Editing a minibinder against an ErfK/YbiS/YcfS/YnhG family protein

The starting design is a 65-residue minibinder that lays its strands and a helix against an ErfK/YbiS/YcfS/YnhG family protein from Thermomonosporaceae. Every structure and every effect on binding described here comes from computer prediction, and none from a laboratory test.

The target, possibly one domain of the full protein: MTERSRRPRPAAVRPKRHVRRWRAVRAGAAALAAVTVLATGGCGSGGGSGGGSGGEQRPQAEPSVAVDLAKLPRATTFTTLRGLPQDPAPSAATDGTVVRPNAALPVSAQPGGPPVAALPDRQLDGPTWVPVVETRGEWLRVLLPSRPNGVTGWIRRDESALTVAHTPYLVTVDRQERRLTLLRSGRQVGSWTVAVGADETPTPAGRTFLLALLKPSHATYGPLVIPVGAHSQTLETFGGGPGTVAFHGWRDASVFGKAVTHGCIRVPDEALDRLSKVPLGTPVLVT

The starting binder: MKEYDLTEDDLVEIYETKDHIYEYYLSEEHDAVVVVQLRKDGEVVGLAEMDYGNAYLNLMALKRQ

Predicted complex (target, then binder):
């Protein structure tokens, strides 16, 4: 009988990992632009008017518009929308009205106008909640989570098609002071020192909103990522992704108080936990 | 020109599309996620440095393809 078992080898740990060295890719690396090809622009909406001279006609648009929604670009964080108006008051609070579509809804550039986009009822594994920033009769102007930053659109107030709710909260981020503040009914209920975008990769200013609550599967990302309806202006150049700005945690508290990020807002664990309990659609003012 | 010393211990995600492989590295040195775009033969054709929140949304965008 030959020797029955091999001796255990010493634990020869391979301490060397395969080290790969890459150089930063210049802005001309358009190979990642293939991700932006998924953002089908809302081009070719035939601006056909009903064309009756002198006759006032009310469009019976809702049923036929619902049939055409599948052809319109979807107002998601992954989409660039065209032909929609900018937020008229990008530094103002709202009255706290937030809405969720019960099914995809047409979005127009003007009250009563033809639809140019569809606001989906869900995105990012959750319901789409958006803040109302202006009301004109039966029409609500809402912030949209798409590019460009500050894009709004008009949706019809229809209680069978919308869920209407109210948030008492307002989130503010002061980039110069690196400070996140949570207000409830006008009173400060939390304040934290945060990290914001570096000068070359700034956190965008303006009025946005809490878009989603995401729980990454990897522990290294932390427990939560809270995207907002705004996008990095610098990341769109490379990476091919949406460049969506988010609140998220960070392991090293020494970053708080610095302008060091690529546009996201890094927050302490307590702040992230508090934000996770704030209603989606709650406005975020970045100054 | 920035250079990145990335190891398999830094790798947090791999995702393969029809045309490319995307490797996501959490770099403590650069305080960022480095996303490397490769062709199927292993040639690097793109690289981006981003926040990990951006990287997570970038991965979700790729999964929608």
């Amino acid at each position: 009988m030959t020797e029955r078992s091999r001796r255990p080898r010493p634990a020869a740990v391979r301490p060397k990992r395969h080290v790969r060295r890459w150089r930063a890719v210049r802005a001309g690396a358009a190979a990642l632009a293939a991700v932006t090809v998924l953002a089908t622009g809302g081009c070719g909406s035939g601006g056909g008017s009903g064309g009756g001279s002198g006759g006032e006609q009310r469009p019976q648009a809702e049923p036929s518009v619902a049939v055409d929604l599948a052809k319109l670009p979807r107002a998601t964080t992954f989409t660039t929308l065209r032909g929609l108006p900018q937020d008229p008051a990008p530094s103002a609070a709202t009255d706290g009205t937030v809405v969720r579509p019960n099914a995809a809804l047409p979005v127009s550039a003007q009250p009563g106008g033809p639809p140019v986009a569809a606001l989906p009822d869900r995105q990012l594994d959750g319901p789409t909640w958006v803040p109302v920033v202006e009301t004109r009769g039966e029409w609500l102007r809402v912030l949209l989570p798409s590019r460009p930053n500050g894009v709004t659109g008009w949706i019809r107030r229809d209680e069978s098609a919308l869920t209407v709710a109210h948030t008492p909260y307002l989130v503010t981020v002061d980039r110069q002071e690196r400070r996140l503040t949570l207000l409830r009914s006008g009173r400060q209920v939390g304040s934290w020192t945060v990290a914001v975008g570096a000068d070359e990769t700034p956190t965008p200013a303006g009025r946005t909103f809490l878009l989603a609550l995401l729980k990454p599967s990897h522990a290294t990302y932390g427990p939560l990522v809270i995207p907002v309806g705004a996008h990095s202006q610098t990341l769109e150049t490379f990476g091919g992704g949406p460049g969506t700005v988010a609140f998220h945690g960070w392991r090293d508290a020494s970053v708080f108080g610095k302008a060091v990020t690529h546009g996201c807002i890094r927050v302490p664990d307590e702040a992230l936990d508090r934000l996770s309990k704030v209603p989606l659609g709650t406005p975020v003012l970045v100054t | 020109m920035k250079e990145y010393d990335l190891t398999e211990d830094d790798l947090v995600e791999i995702y393969e599309t029809k045309d490319h492989i995307y490797e996501y590295y959490l770099s403590e040195e650069h305080d960022a996620v480095v996303v490397v775009q490769l062709r199927k033969d292993g040639e690097v054709v793109g690289l981006a440095e981003m926040d990990y929140g951006n990287a997570y949304l970038n991965l979700m965008a790729l999964k929608r393809q």

The binder's first strand pairs, backbone to backbone, with target residues Arg20 to Ala24. Its fifth strand and the following loop lie along the target's Leu235, Phe238 and His262, and its helix runs past the target's Tyr221, Leu214 and Phe78. Each trial edits the baseline, meaning the best binder so far, and is judged against it.

1. Are V45T and D51N worth making? Binder Val45 has no steady partner, while Asp51, in the loop before the helix, hydrogen-bonds to the backbone of target His262, Gly263 and Cys264 and forms a salt bridge with Arg266. Probably not; binding is predicted to fall sharply. The binder can no longer be placed reliably. Losing the aspartate's charge is the likelier cause, though this pair cannot separate the two edits.

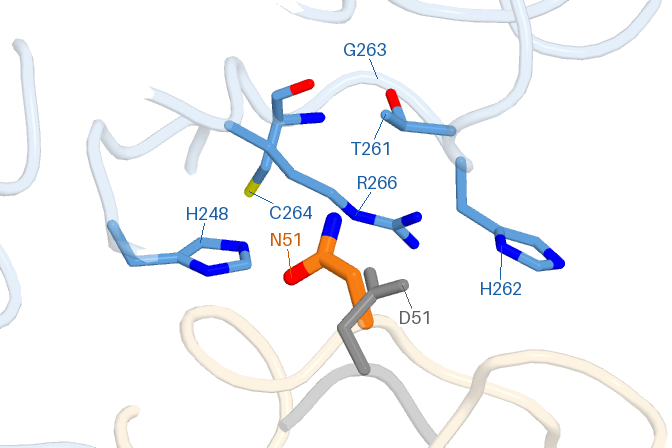
D51N beside target His262, Gly263, Cys264 and Arg266, with the old side chain gray, the new one orange and target residues blue. Only one of the repeated predictions is pictured each time, with dashes for its possible hydrogen bonds; only those that persist from model to model count as bonds in the text.

2. What is the verdict on Y4H, Y56L and N58R? Binder Tyr4 pairs its backbone with target Trp22; on the helix, Tyr56 rests against target Leu214 and Pro216, and Asn58 against Gly241. Unfavourable, with much weaker predicted binding. No dependable arrangement emerges. A smaller side chain at 56 or a bulky charge at 58 could unseat the helix, but any of the three edits may be responsible.

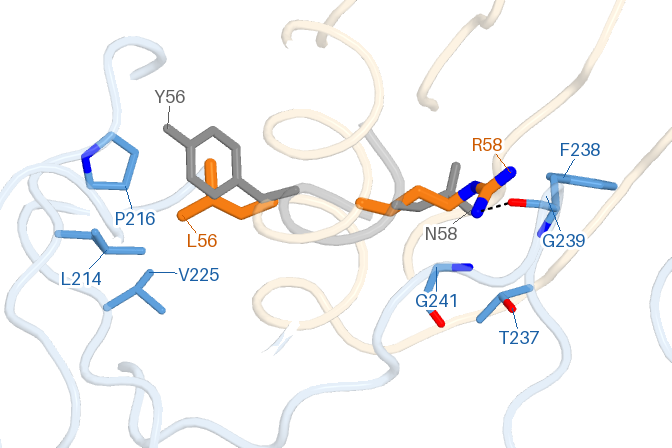
N58R and Y56L, with target Leu214, Pro216, Phe238 and Gly241.

3. Is binding better after D5P, V36A and M50S, or not? Binder Asp5 touches target Val19 and pairs its charge with Arg21, while Val36 meets target Trp22 and Met50 meets Leu235. It is predicted to be far worse, and the binder's position becomes uncertain. Proline generally suits a paired strand poorly, and the other two edits remove hydrophobic surface, so the harm may be shared.

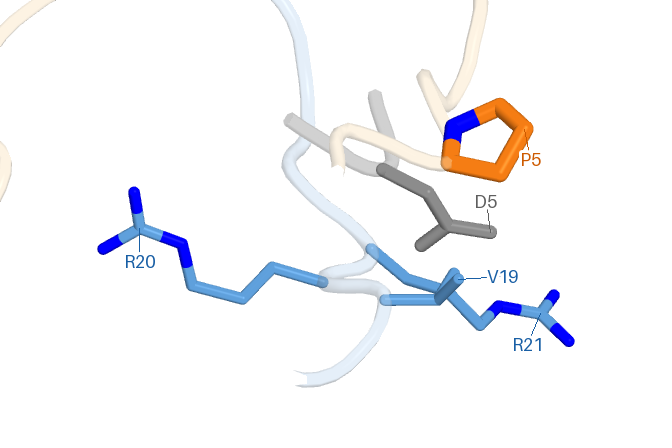
D5P alongside target Val19, Arg20 and Arg21.

4. What is your call on D31Q with N54Q: keep, cut, or indifferent? Binder Asp31, on the fourth strand, hydrogen-bonds to target Trp250 and forms a salt bridge with Arg266. Asn54, on the binder's helix, touches target Leu235 and bonds to the backbone of Thr244. Keep; predicted binding improves, and both edits enter the baseline. The binder shifts, and Gln31 hydrogen-bonds to both Trp250 and Arg266. Gln54 retains Leu235 and reaches target Cys264 and the backbone of His262. The longer side chains may reinforce the patch around Asp51, though neither edit can be credited alone.

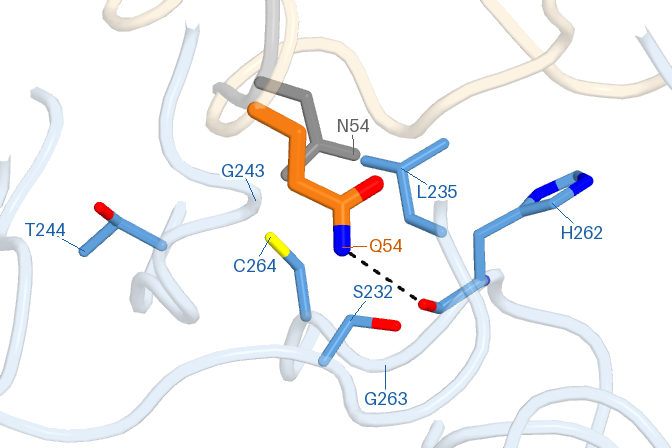
N54Q among target Leu235, Thr244, His262 and Cys264.

5. Would D41H, G46A and D51Q be worthwhile? Binder Asp41 only grazes target Ser5, and Gly46 only grazes Phe238, whereas Asp51 holds the target's His262 to Cys264 loop and Arg266. Probably not; a large loss of binding is predicted. The complex has no trustworthy geometry. As in trial 1, a neutral amide replaces the carboxylate at 51, which makes that edit the main suspect.

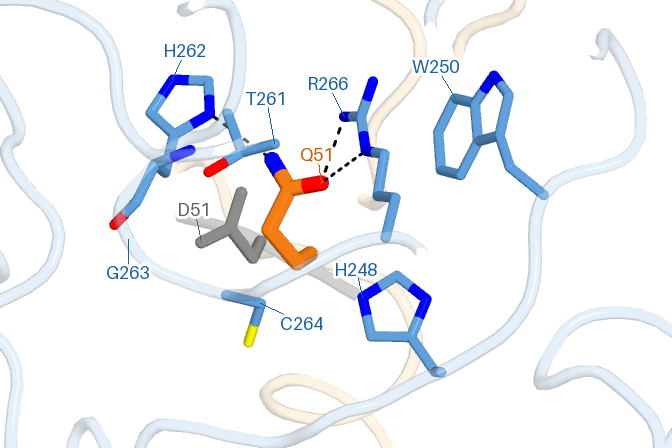
D51Q with target His262, Gly263, Cys264 and Arg266.

6. How should we judge L26A, D51I and Y56I? Binder Leu26 leans on target Thr220, Asp51 makes the same loop bonds and salt bridge, and Tyr56 covers target Leu214 and Pro216. Unfavourably, since computed binding is much weaker. There is no reliable placement to inspect. An isoleucine side chain cannot accept hydrogen bonds, which may be explanation enough, but shrinking the other two residues could contribute.

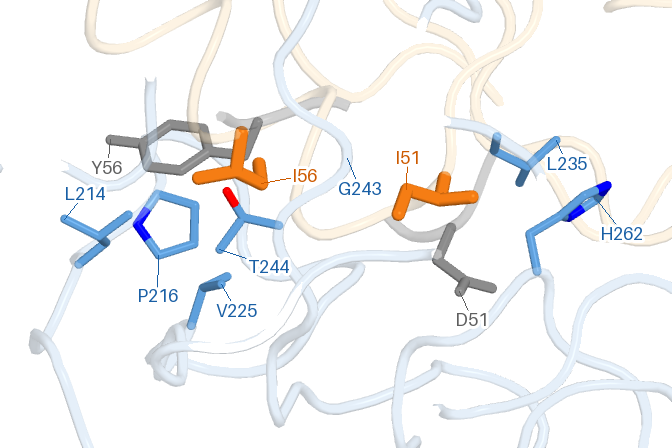
D51I and Y56I, with target Leu214, Pro216 and His262.

7. Do Y24Q, A48E and N58L make binding better, or not? Binder Tyr24 has no lasting contact, Ala48 on the fifth strand touches target Phe238, and Asn58 bonds to that residue's backbone and meets Gly241. Better, yes, by prediction, and all three edits are carried forward. Glu48 lies against both Leu235 and Phe238 of the target, Leu58 against Phe238 and Gly241, and Gln24 still has no steady partner. Binder Gln31 also gains a hydrogen bond to target Asp252. Fuller coverage around Phe238 is a plausible reason, but the gain belongs to the group.

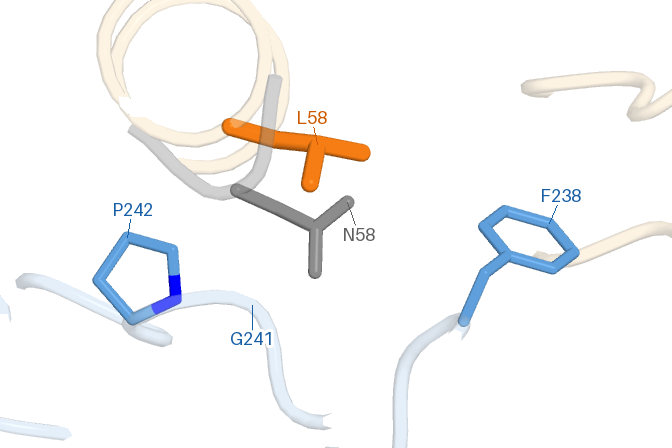
N58L near target Phe238, Gly241 and Pro242.

8. Keep, cut, or indifferent for L47V, where the binder's leucine rests on target Trp22? Indifferent; predicted binding is flat, so the baseline retains leucine. Valine leaves Trp22 and just brushes target Phe238. This particular contact with the tryptophan appears dispensable, or small adjustments elsewhere make up for it.

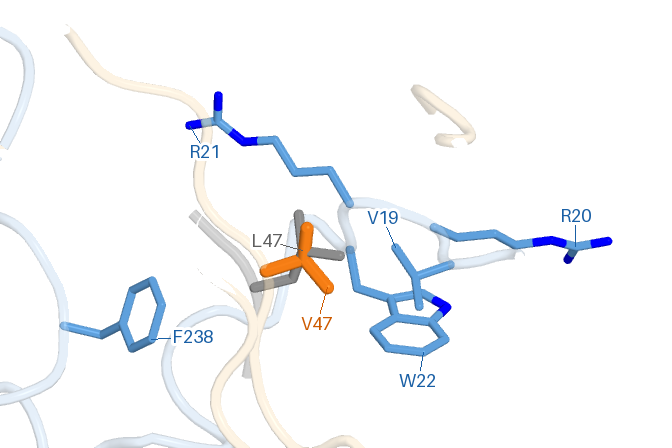
L47V with target Trp22 and Phe238.

9. Consider Y25E with E48K: worth it? Binder Tyr25 makes glancing contact with target Arg17, and Glu48 lies over Leu235 and Phe238. Probably not; binding is expected to drop steeply. The prediction settles on no convincing complex. One edit reverses a charge and the other replaces an aromatic ring with an acid, and either could disturb the binder's sheet or its fit.

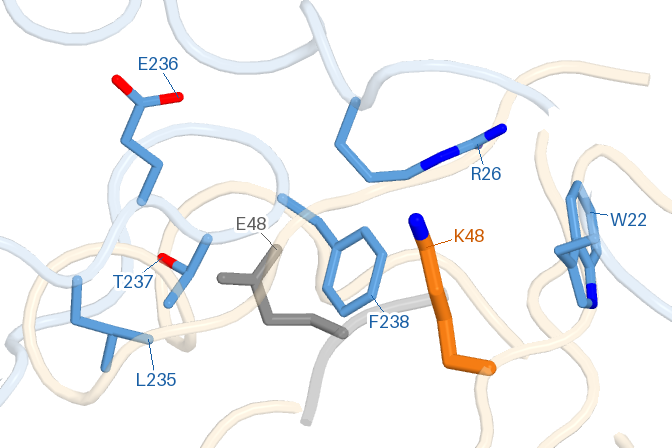
E48K, laid onto the earlier design's pose, near target Leu235, Glu236 and Phe238.

10. What is the verdict on E49H with Y52F? Binder Glu49 touches and hydrogen-bonds to target His262. Tyr52, at the start of the helix, sits against target Pro216, Tyr221 and Val225 and bonds to the backbone of His218. Unfavourable, with weaker modelled binding. His49 still touches His262 but loses the hydrogen bond, and Phe52 lies against target Tyr221, His248 and Trp250. Each edit gives up a polar contact, so either might explain the loss.

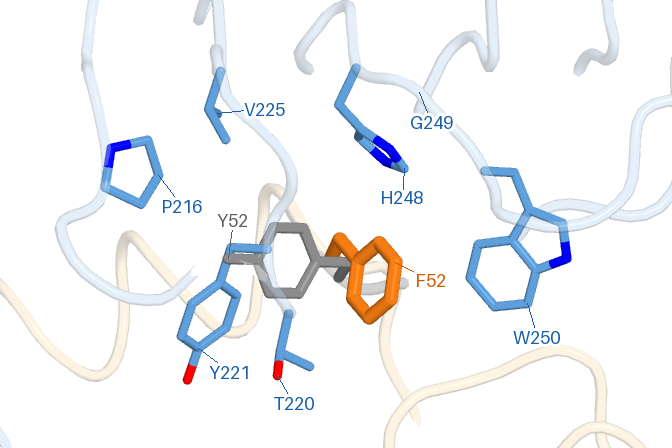
Y52F among target Pro216, Tyr221, His248 and Trp250.

11. Is binding better after E48Y, which replaces the glutamate lying over target Leu235 and Phe238? No, it is predicted to be worse. Tyrosine contacts target Gly239 instead, and binder Tyr22 and Val35 both lose Phe238. The ring may be too bulky to lie where the flexible glutamate does, loosening its neighbours' hold as well.

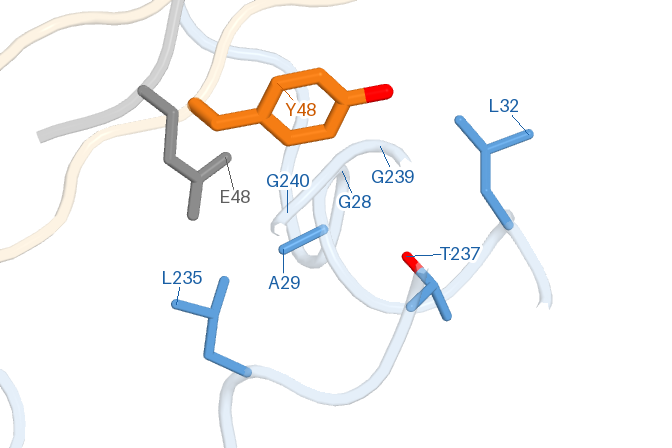
E48Y with target Leu235, Thr237 and Gly239.

12. Your call on D51N alone: keep, cut, or indifferent? The binder's aspartate still bonds to the backbone of target His262 through Cys264 and pairs with Arg266. Cut; predicted binding worsens greatly, leaving no dependable placement. Asparagine is almost the same size, so this isolated edit points to the carboxylate itself. A negative group is well suited to gathering backbone hydrogen bonds beside an arginine, and its loss could also account for trials 1, 5 and 6.

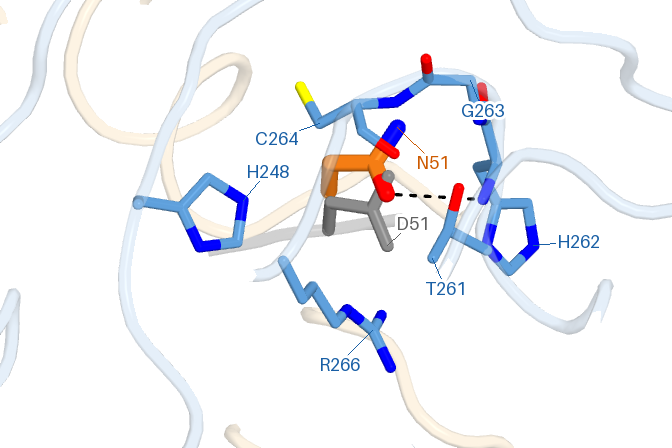
D51N beside target Thr261, His262, Gly263, Cys264 and Arg266.

13. Is E48F worth it, putting a purely hydrophobic ring where the glutamate meets target Leu235 and Phe238? Probably not; binding is predicted to fall. Like tyrosine, phenylalanine ends up against target Gly239, and binder Tyr22 and Val35 again lose Phe238. The repetition suggests that the trouble is the ring or the missing charge, rather than tyrosine's hydroxyl.

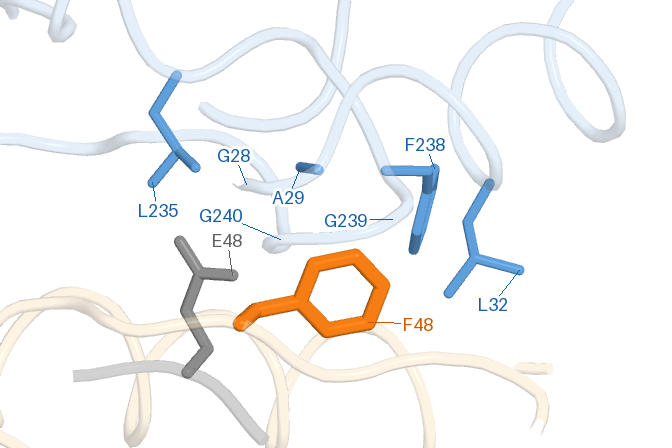
E48F with target Leu235, Phe238, Gly239 and Gly240.

14. What verdict does Y52F earn by itself? The binder's tyrosine touches target Pro216, Tyr221 and Val225 and bonds to the backbone of His218. Neutral; computed binding is about the same, and the baseline stands. Phenylalanine settles against target Thr220, Tyr221, His248 and Trp250. The hydroxyl seems unnecessary, which makes E49H the likelier source of the loss in trial 10.

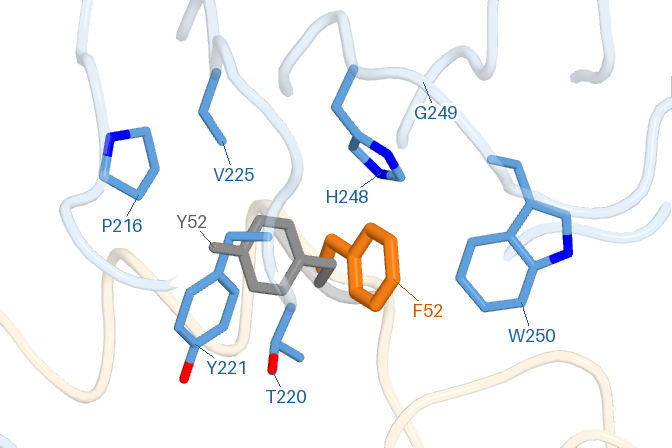
Y52F with target Thr220, Tyr221, His248 and Trp250.

15. After D9P, E28I and Q31S, is binding better or not? Binder loop residues Asp9 and Glu28 have no steady partners, while Gln31 touches and hydrogen-bonds to target Trp250 and Asp252. Not better; the prediction is worse. Ser31 bonds to target Arg266 but reaches neither of those residues. Serine is probably too short, although the two loop edits cannot be cleared.

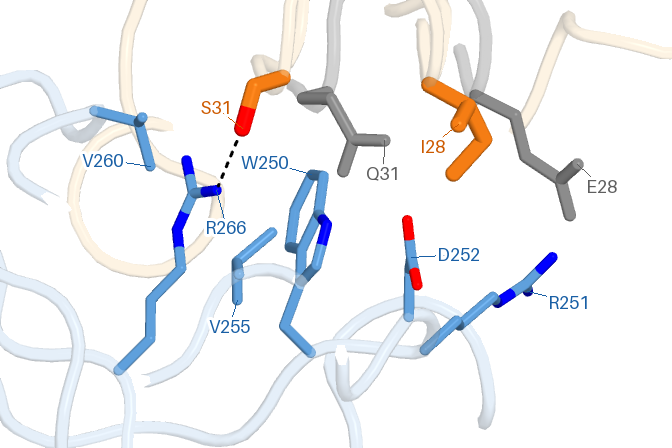
Q31S and E28I near target Trp250, Arg251, Asp252 and Arg266.

16. Do we keep Q37M with E49K, cut them, or stay indifferent? Binder Gln37 lies against target Phe238, and Glu49 hydrogen-bonds to His262. Cut; modelled binding worsens. Met37 only skims Phe238, and Lys49 scarcely reaches target Leu235 and His262. Both variants that replace Glu49 lose its hydrogen bond and fare worse, which suggests the bond matters, though neither tests it alone.

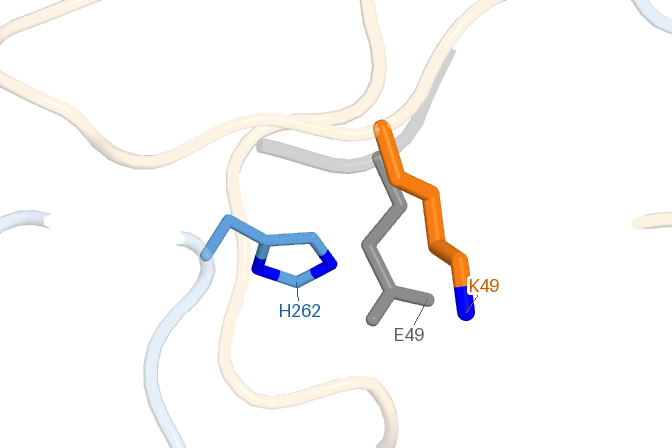
E49K beside target His262.

17. Is Y52A worth making? It removes the binder's ring from target Pro216, Tyr221 and Val225, along with the bond to the backbone of His218. Probably, yes. A gain in binding is predicted, and alanine joins the baseline. Ala52 fits against target Tyr221 and Trp250. Binder Val12 gains target Thr220, while binder Gln24 and Tyr25 hydrogen-bond to target Tyr221 and Arg20, respectively. A small side chain may let the helix seat more comfortably. However, each of those contacts also appears in variants that bring no gain, so they do not fully explain the result.

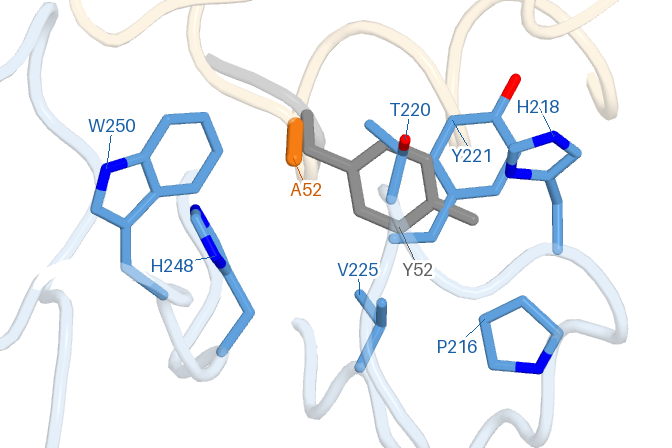
Y52A among target Pro216, Tyr221, Val225 and Trp250.

The best design overall comes from trial 17 and carries Y24Q, D31Q, A48E, Y52A, N54Q and N58L. It is predicted to bind far better than the starting design, and its interface is modelled with confidence.

The final binder: MKEYDLTEDDLVEIYETKDHIYEQYLSEEHQAVVVVQLRKDGEVVGLEEMDAGQAYLLLMALKRQ

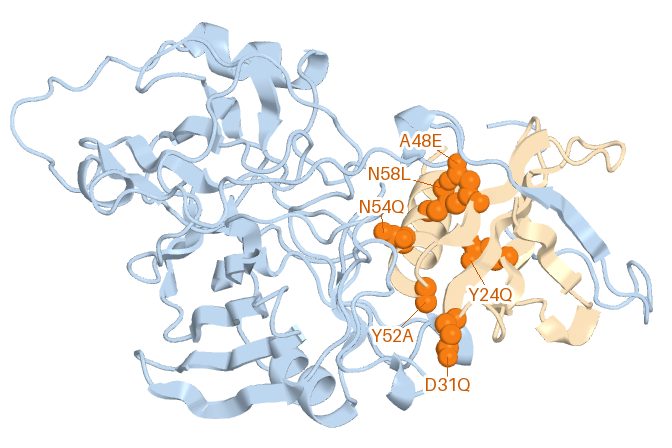
The whole final complex, with the target pale blue, the binder pale orange and side chains that differ from the start as orange spheres.

So what does this target want from a binder? Most clearly, the predictions favour aspartate at binder position 51, bonding to the backbone of target His262 through Cys264 and pairing with Arg266. Around it they favour polar side chains with reach: Glu49 and Gln54 at target His262, and Gln31 at target Trp250 and Asp252. The evidence for those three comes from combined edits and is less direct.

At binder position 48, the predictions favour glutamate over an aromatic ring, keeping target Phe238 in contact with binder Tyr22 and Val35. At 52 they favour alanine over either ring tried. The best model also retains the first strand's pairing with target Arg20 to Ala24, and a hydrophobic helix face in which Tyr56, Leu57 and Met60 cover target Leu214, though neither feature is tested in isolation.

The predictions argue against replacing Asp51, even with asparagine, and against tyrosine or phenylalanine at 48. More tentatively, they disfavour lysine at 48 or 49, histidine at 49, serine at 31 and proline in the paired strand.